# Shaping a minibinder against a YdhG-like protein

The target is a bacterial YdhG-like domain-containing protein. Its binding site is mostly loops and strands, where a tryptophan and two histidines sit among basic and polar side chains.

Target sequence: MKHKPPFADPNVEKAYAEFPEDVRDDLLTLRALIFETAHSTDRVGEIEETLKWGQPAYLTPQTKSGSTIRLGTPKQGGFAIYTHCQTTIMSDFQALFPTEFSFDGNRAVQFQPDAPLPLDGLRLLIKSALTYHLK

Starting binder, 89 residues: DLDDLLYDMEERAESLEEAAWFAKDPAQLADIRRKYREYADAAERVARALERGGVSRRERRRFYREGRRLRREYRRLAEKYPEVFRRLR

Predicted starting complex, target first:
């Protein structure tokens, strides 16, 4: 990934350092994809990177265009990207990709380490979250 | 089951934070922010209890009672300001 913005919040940087080593690079890849998607999508503006519930979280407060994205490590292992369960983001994504991804209800896509990330599909998920309130 | 309660509290807090973006006046914003803080504080308490382990039956019942109260209050707030909360869907 070519977009690796520096960490502005040392608490987020610490959270990434504390992720298990076997998933940290994958989570950094998802981070880069979030910033890349925001940069390439009109009306999103600047991403605010912070912690929500101890998890890296990505918000669009300047434009209010999107719904919060969070990244983390589920209790059962692996890693995940979370969208807000009160939105239709995850259910719409599941309708498009009913068998390609592993879901936790309408709130997360889950992954195991050591498998290639399906970046094209994930870019669609991220874009739908970052533009959710523009519809 | 406490994991599920925690997740619900976190999601409701996120809904309140996004609802605050669409508040129309200071009184509406204050109501939403107050409920956010209540949910956020409750979620933190449940999360710390889960990290500690050994959650007693009494403590577990207190968490569920608090969760039910907060959910009722969330519902009332959403009914009071339906235009704001409808935007979350």
């Amino acid at each position: 990934m070519k977009h690796k913005p520096p960490f502005a919040d040392p608490n987020v940087e610490k959270a990434y350092a504390e992720f298990p080593e076997d998933v940290r690079d994958d989570l950094l890849t998802l981070r880069a994809l979030i910033f890349e998607t925001a940069h390439s999508t009109d009306r999103v503006g600047e991403i605010e990177e912070t912690l929500k519930w101890g998890q890296p979280a990505y918000l669009t407060p300047q434009t209010k265009s999107g719904s919060t994205i969070r990244l983390g490590t589920p209790k059962q292992g692996g890693f995940a990207i979370y969208t807000h369960c009160q939105t239709t983001i995850m259910s719409d994504f599941q309708a498009l990709f009913p068998t390609e991804f592993s879901f936790d209800g309408n709130r997360a896509v889950q992954f195991q380490p050591d498998a290639p990330l399906p970046l094209d599909g994930l870019r669609l998920l991220i874009k739908s979250a970052l533009t959710y309130h523009l519809k | 089951d406490l994991d599920d309660l925690l997740y619900d509290m976190e999601e409701r807090a996120e809904s309140l934070e996004e609802a605050a973006w669409f508040a129309k006046d200071p009184a509406q914003l204050a109501d939403i922010r107050r409920k956010y803080r209540e949910y956020a504080d409750a979620a933190e308490r449940v999360a710390r209890a889960l990290e500690r382990g050994g959650v007693s039956r009494r403590e577990r019942r207190r968490f569920y009672r608090e969760g039910r109260r907060l959910r009722r209050e969330y519902r009332r707030l959403a009914e009071k300001y339906p235009e704001v909360f409808r935007r979350l869907r």

Nothing here is measured in a lab: structures and outcomes alike are computed. The binder lays its first helix across the site, passing the target's Arg107, Trp53, His84 and Lys64, while its tail reaches the target's Tyr132. Each mutant is built from, and compared with, the best design so far: the incumbent.

## The helix beside the target's Trp53

Would one expect weaker binding with arginine in place of Glu10, alanine in place of Ser15 and valine in place of Leu77?

Prediction: No, better binding is expected. Arg10 rests against the target's Trp53, as the glutamate did. Ala15 gives up serine's hydrogen bonds to the target's His84, and position 77 stays off the interface. The binder's Trp21 and Phe22 gain contacts with the target's Pro61 and Lys64, respectively. No single swap can take the credit, and all three carry forward.

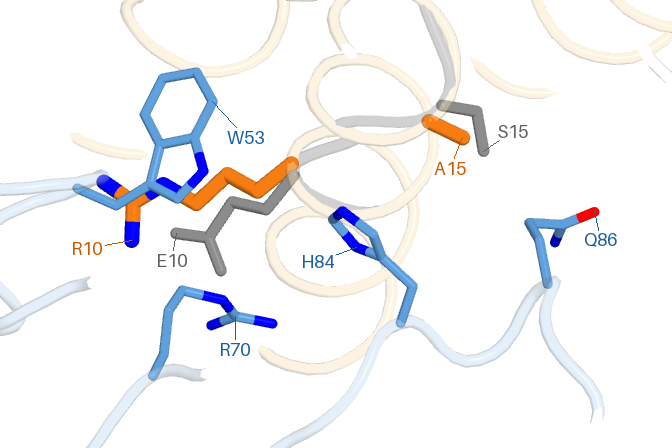
Arg10 and Ala15 near the target's Trp53, His84 and Gln86, with old side chains gray, new ones orange and target residues blue. Only one of the repeated predictions is pictured each time, with dashes for its possible hydrogen bonds; a bond that most other predictions lack is treated as absent in the text.

Does serine in place of Arg10 improve recognition of the target?

Prediction: No, recognition stays about the same. Serine still touches the target's Trp53, suggesting that neither length nor positive charge is essential here. The incumbent keeps Arg10.

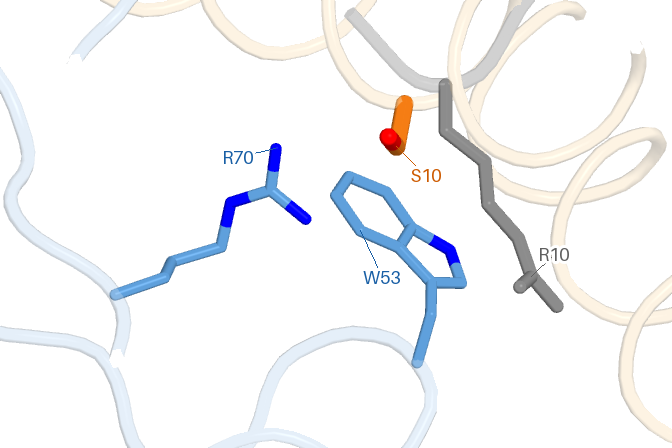
Serine in place of Arg10, with the target's Trp53 and Arg70.

Would tyrosine in place of Arg10 and proline in place of Glu18 hurt the binder's grip?

Prediction: Yes, severely, and no reliable complex emerges. Glu18 hydrogen-bonds to the target's Ser67, Thr68 and His133. Proline cannot reproduce those bonds and tends to break helices, making it the likelier culprit, though tyrosine beside the target's Trp53 may contribute.

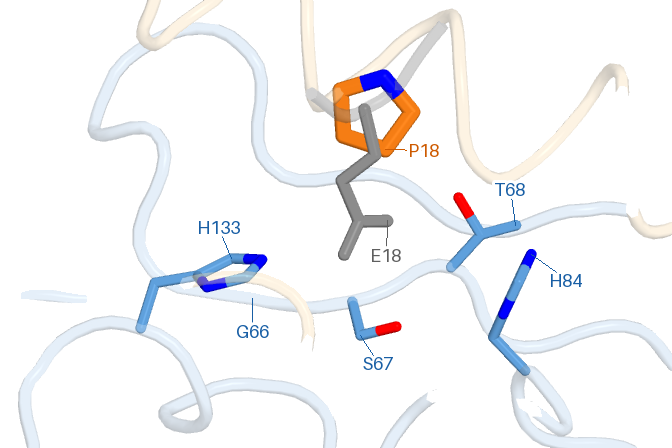
Proline in place of Glu18, with the target's Ser67, Thr68 and His133.

Should we anticipate poorer binding with isoleucine in place of Glu14?

Prediction: No, binding should improve. The glutamate had a hydrogen bond to the target's Trp53 and a salt bridge to its Arg70. Isoleucine forfeits both, but nestles against those residues and the target's His84. A nonpolar side chain probably suits this spot between two rings, where burying a charge is costly. Ile14 joins the incumbent.

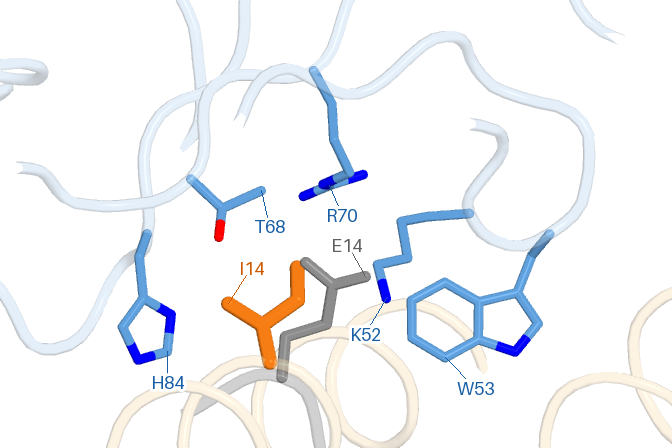
Isoleucine in place of Glu14, among the target's Trp53, Arg70 and His84.

## The polar contacts along the helix

Is recognition better with aspartate in place of Glu18 and lysine in place of Arg89?

Prediction: No, it worsens. Lys89, in the tail, preserves the backbone hydrogen bond to the target's Tyr132. Asp18 only grazes the target's Ser67, Thr68 and His133, where glutamate bonded to all three. The charge is unchanged, so the lost carbon of reach is the likely problem.

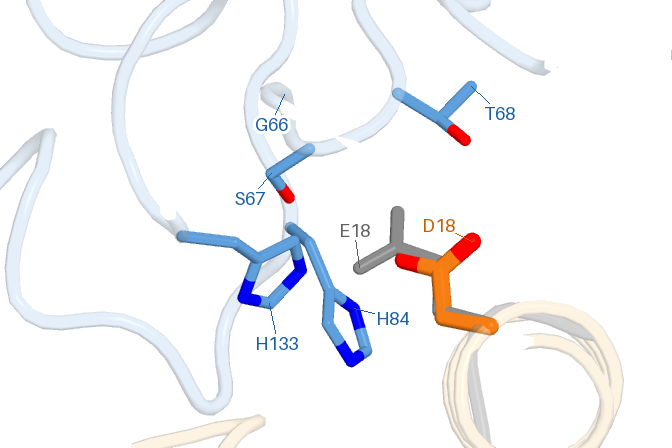
Aspartate in place of Glu18, with the target's Ser67, Thr68 and His133.

Would methionine in place of Glu11 and arginine in place of Trp21 loosen the binder's hold?

Prediction: Yes, binding weakens, and the binder docks differently. Met11 leaves the target's Arg70, His84 and Cys85 for a largely greasy patch around its Phe93, Leu96 and Leu124. Trp21 lay against the target's Thr60, Pro61 and Lys64, whereas Arg21 ends up near the like-charged target Arg123. With the whole binder displaced, neither swap can be judged separately.

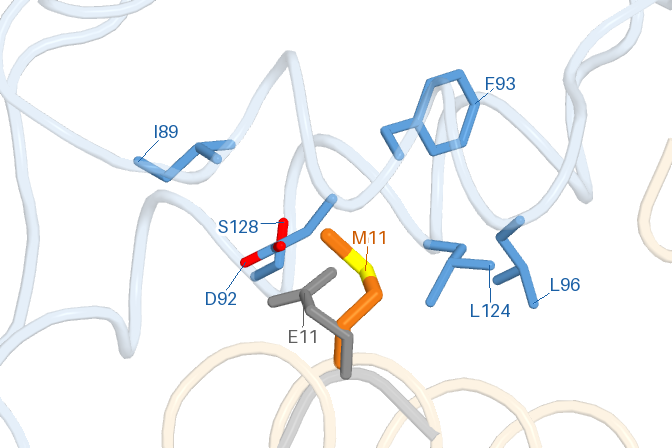
Methionine in place of Glu11 near the target's Phe93, Leu96 and Leu124, with the old binder laid onto the new pose.

Would one expect less binding with methionine in place of Glu17?

Prediction: Yes, far less, with no trustworthy pose. Glu17 forms a salt bridge with the target's Lys52. Methionine is similar in length but uncharged, so this lone swap suggests that the charge pair helps position the helix.

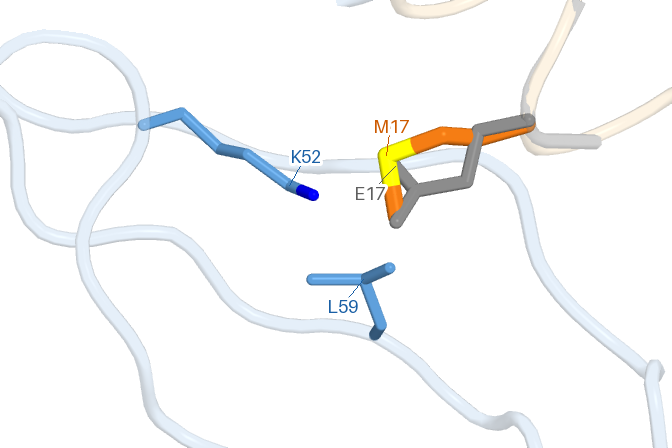
Methionine in place of Glu17, laid onto the earlier pose beside the target's Lys52 and Leu59.

## Around the target's His84 and Cys85

Does methionine in place of Glu11, with isoleucine in place of Val55, sharpen recognition?

Prediction: Yes, recognition improves. Position 11 loses its salt bridge to the target's Arg70, but methionine lies against the target's Trp53, His84 and Cys85, with a backbone hydrogen bond to His84. It plausibly extends the nonpolar patch begun by the binder's Ile14. Position 55 is in a loop off the interface, though its contribution is not isolated. Both swaps are kept, and the earlier displacement now looks more like a consequence of replacing Trp21.

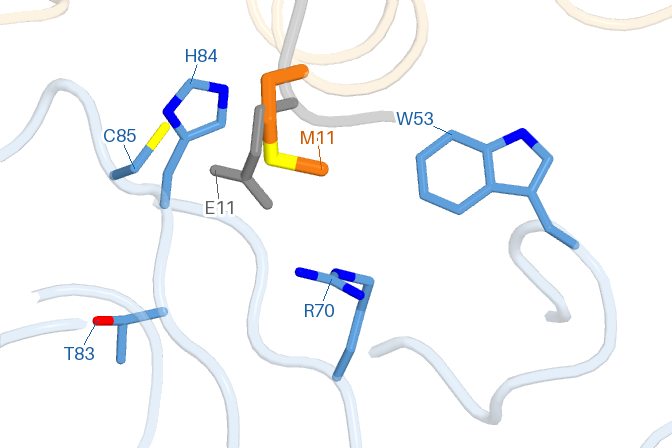
Methionine in place of Glu11, with the target's Trp53, His84 and Cys85.

Would methionine in place of Arg10 and glutamate in place of Ile14 harm binding?

Prediction: Yes, greatly. Met10 still meets the target's Trp53. Glu14 recovers the salt bridge to the target's Arg70, but both it and the binder's Met11 lose contact with Trp53. Since position 10 tolerates serine, the charge returning to position 14 is the stronger suspect.

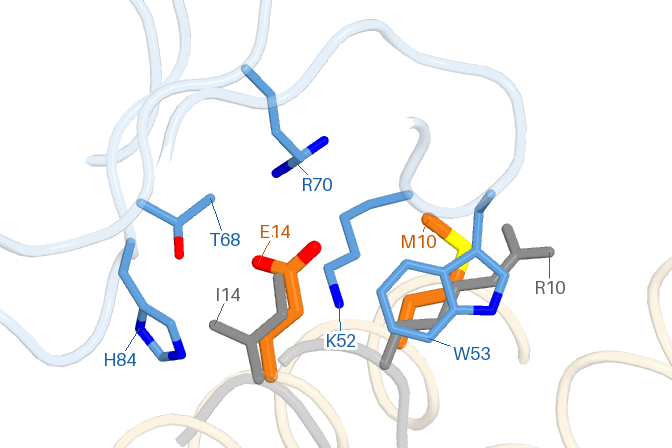
Met10 and Glu14 in place of arginine and isoleucine, near the target's Trp53, Arg70 and His84.

## The target's Lys52 and His133

Should binding be weaker with alanine in place of Glu17 and methionine in place of Leu88?

Prediction: Yes, much weaker, and the binder finds no convincing placement. Leu88, on the fourth helix, only brushes the target, near its Tyr132 and His133. Alanine removes the salt bridge to the target's Lys52, a loss that probably matters more, given the result with Met17.

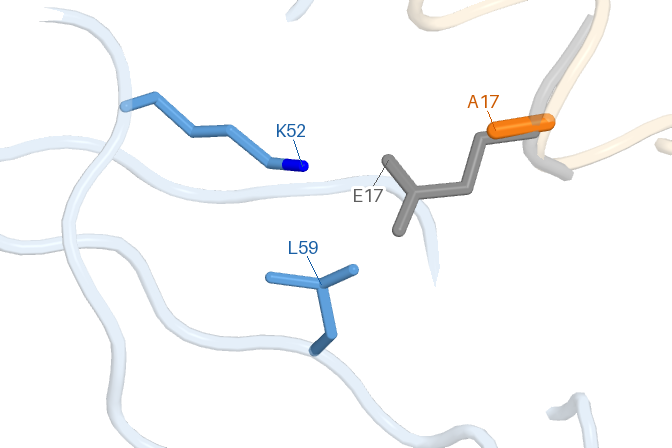
Alanine in place of Glu17, laid onto the earlier pose beside the target's Lys52 and Leu59.

Do proline in place of Glu17 and threonine in place of Glu18 help recognition?

Prediction: No, it deteriorates sharply, leaving no dependable pose. Proline cannot pair with the target's Lys52, and threonine is probably too short for glutamate's hydrogen bonds to the target's Thr68 and His133. Both also suit helices poorly.

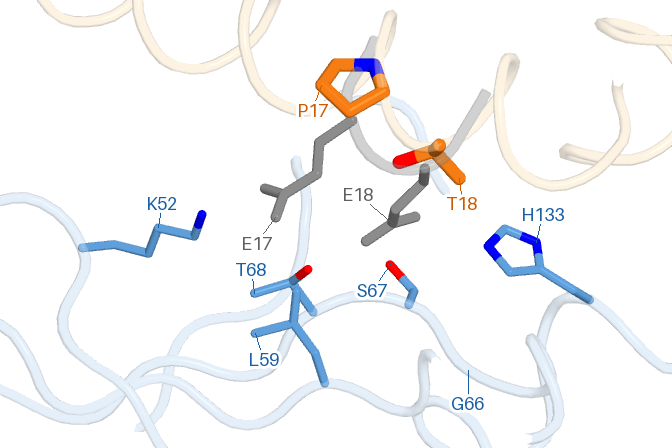
Pro17 and Thr18 in place of glutamates, laid onto the earlier pose near the target's Lys52, Thr68 and His133.

## From the target's Arg107 to its Gln86

Would valine in place of Arg12, methionine in place of Ile14 and alanine in place of Leu88 hurt the grip?

Prediction: Yes, it weakens. Position 12 still skims the target's Gln86, and Met14 keeps isoleucine's target partners, Trp53, Thr68 and His84. Ala88 settles against the target's Tyr132, but the binder's Trp21 and Arg87 both let go of the target's His133. That may explain the decline, though the responsible swap is unclear.

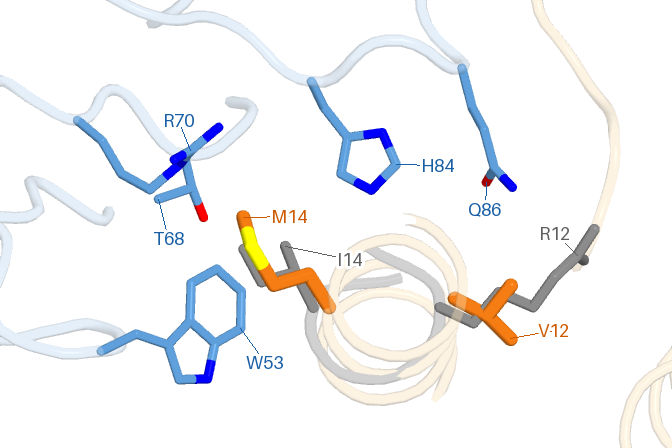
Val12 and Met14 in place of arginine and isoleucine, with the target's Trp53, His84 and Gln86.

Would one anticipate weaker binding with phenylalanine in place of Tyr7 and alanine in place of Leu88?

Prediction: Yes, far weaker. Lacking tyrosine's hydroxyl, Phe7 stays against the target's Arg107 but trades its Cys85 for its Tyr82. Ala88 makes a backbone hydrogen bond with the target's Gln86. Meanwhile the binder's Met11 loses the target's Trp53, and Ile14 loses the target's His84. The helix seems to sit less snugly, and either swap could be the cause.

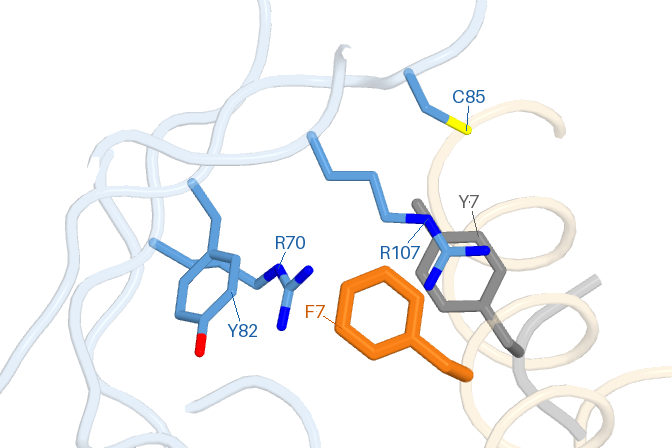
Phenylalanine in place of Tyr7, with the target's Tyr82, Cys85 and Arg107.

Is the target better recognized with valine in place of Met11 and threonine in place of Ala15?

Prediction: No, recognition is much worse. Valine touches the target's Cys85 and Gln86 but loses its Trp53 and His84. Thr15 adds a hydrogen bond to that histidine, apparently too little compensation. Both newcomers branch close to the backbone, which may also destabilize the helix.

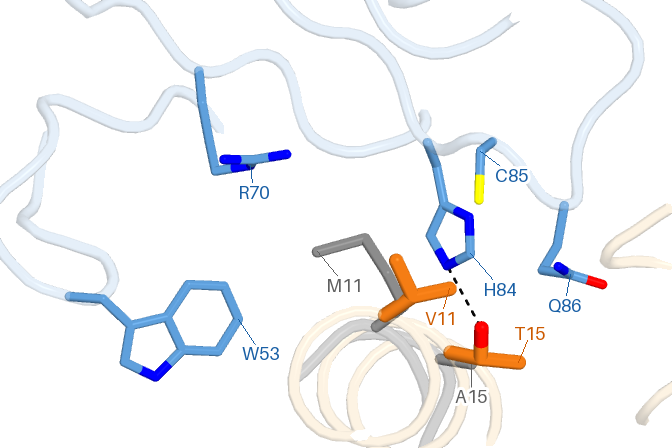
Val11 and Thr15 in place of methionine and alanine, near the target's Trp53, His84 and Cys85.

Would aspartate in place of Tyr7, leucine in place of Met11 and methionine in place of Ile14 weaken the hold?

Prediction: Yes, drastically. Asp7 makes no lasting contact where tyrosine leaned on the target's Cys85 and Arg107. Leu11 retains only the target's Cys85, while Met14 keeps its predecessor's partners. The losses at positions 7 and 11 suggest that a simple charge cannot replace the ring, and that hydrophobicity needs reach.

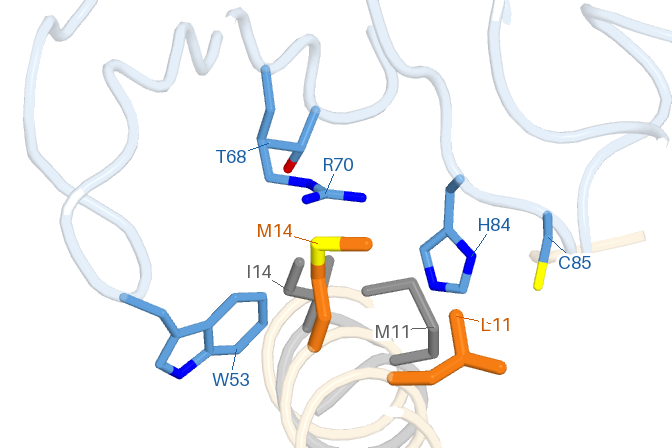
Leu11 and Met14 in place of methionine and isoleucine, with the target's Trp53, His84 and Cys85.

## The supporting helices and the target's Lys64 loop

Should we expect poorer binding with alanine in place of Arg48 and isoleucine in place of Val84?

Prediction: No, better binding is expected. These binder positions, on the second and fourth helices, make no steady target contact before or after. The binder's Trp21 gains a contact with the target's Leu59, but the contacts do not explain how the swaps help. Both enter the incumbent.

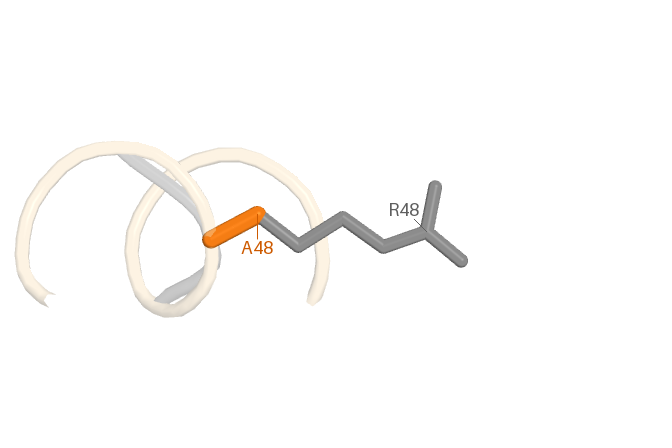
Alanine in place of Arg48, with no target residue close enough to draw.

Do aspartate in place of Trp21 and serine in place of Arg87 improve recognition?

Prediction: No, it falls steeply, and no credible complex forms. Trp21 spreads across the target's Leu59, Thr60, Pro61, Lys64 and His133, a surface that a small acid can hardly cover. Serine probably also forfeits Arg87's hydrogen bond to the backbone of the target's His133.

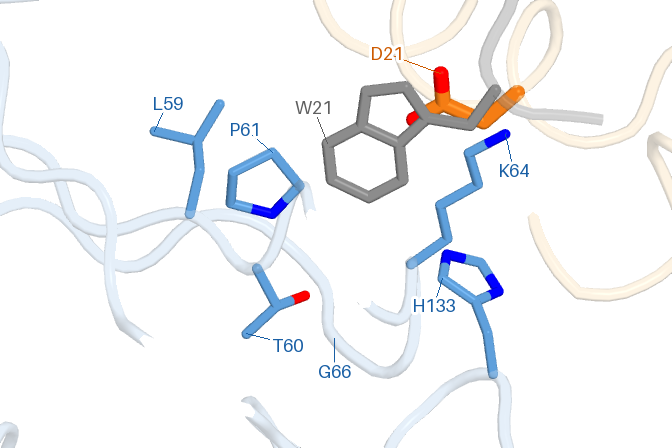
Aspartate in place of Trp21, with the target's Leu59, Pro61, Lys64 and His133.

Would leucine in place of Tyr7, tyrosine in place of Phe22 and lysine in place of Arg87 hurt the grip?

Prediction: Yes, badly, with the pose left uncertain. The swaps remove the ring beside the target's Arg107, add a hydroxyl where Phe22 meets the target's Lys64 and His133, and alter the side chain bonding to that histidine's backbone. Each looks modest, and their effects cannot be separated.

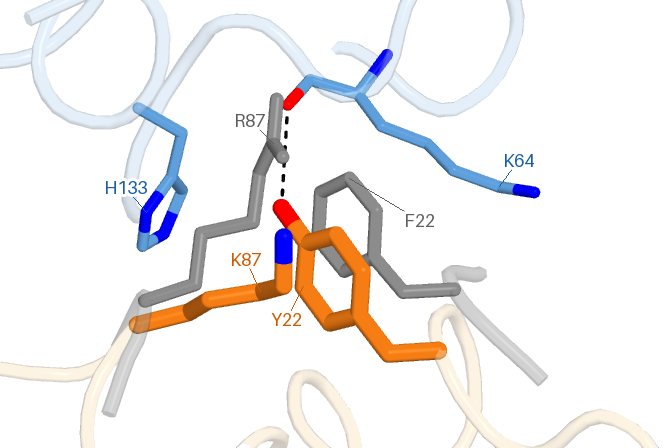
Tyr22 and Lys87 in place of phenylalanine and arginine, with the target's Lys64 and His133.

## What this target wants

The best design is the mutant that adds Ala48 and Ile84, retaining Arg10, Met11, Ile14, Ala15, Ile55 and Val77. It is predicted to bind far better than the starting design, with a confidently modelled interface.

Final sequence: DLDDLLYDMRMRAIALEEAAWFAKDPAQLADIRRKYREYADAAERVAAALERGGISRRERRRFYREGRRLRREYRRVAEKYPEIFRRLR

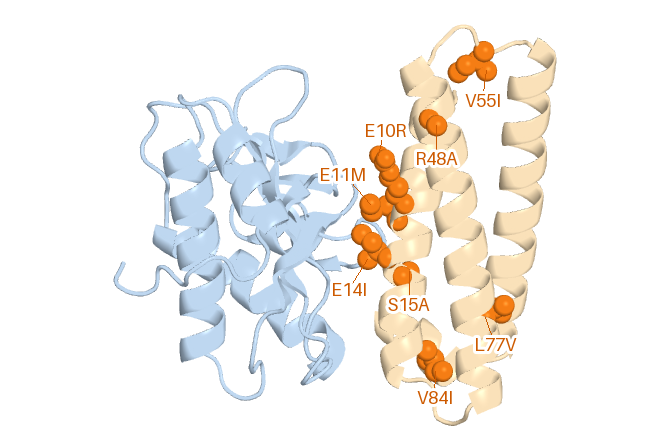
The final complex, with the target pale blue, the binder pale orange and side chains that differ from the start as orange spheres.

The predictions favor a first helix with a nonpolar center: a long, flexible Met11 and a branched Ile14 against the target's Trp53 and His84. Beside them, they favor two glutamates, Glu17 for the target's Lys52 and Glu18 for its Thr68 and His133. Binder position 10 is more forgiving, accepting arginine or serine.

Aromatic residues flank this center: Tyr7 on the target's Cys85 and Arg107, and Trp21 and Phe22 around its Lys64 and His133. The binder's Arg87 and Arg89 add hydrogen bonds to the target's His133 and Tyr132. Evidence for keeping these residues comes only from combined swaps, so it is less certain.

The predictions argue against neutralizing position 17, shortening position 18, restoring glutamate at 14, putting valine or leucine at 11, placing a charge at 21, or introducing proline into the binding helix.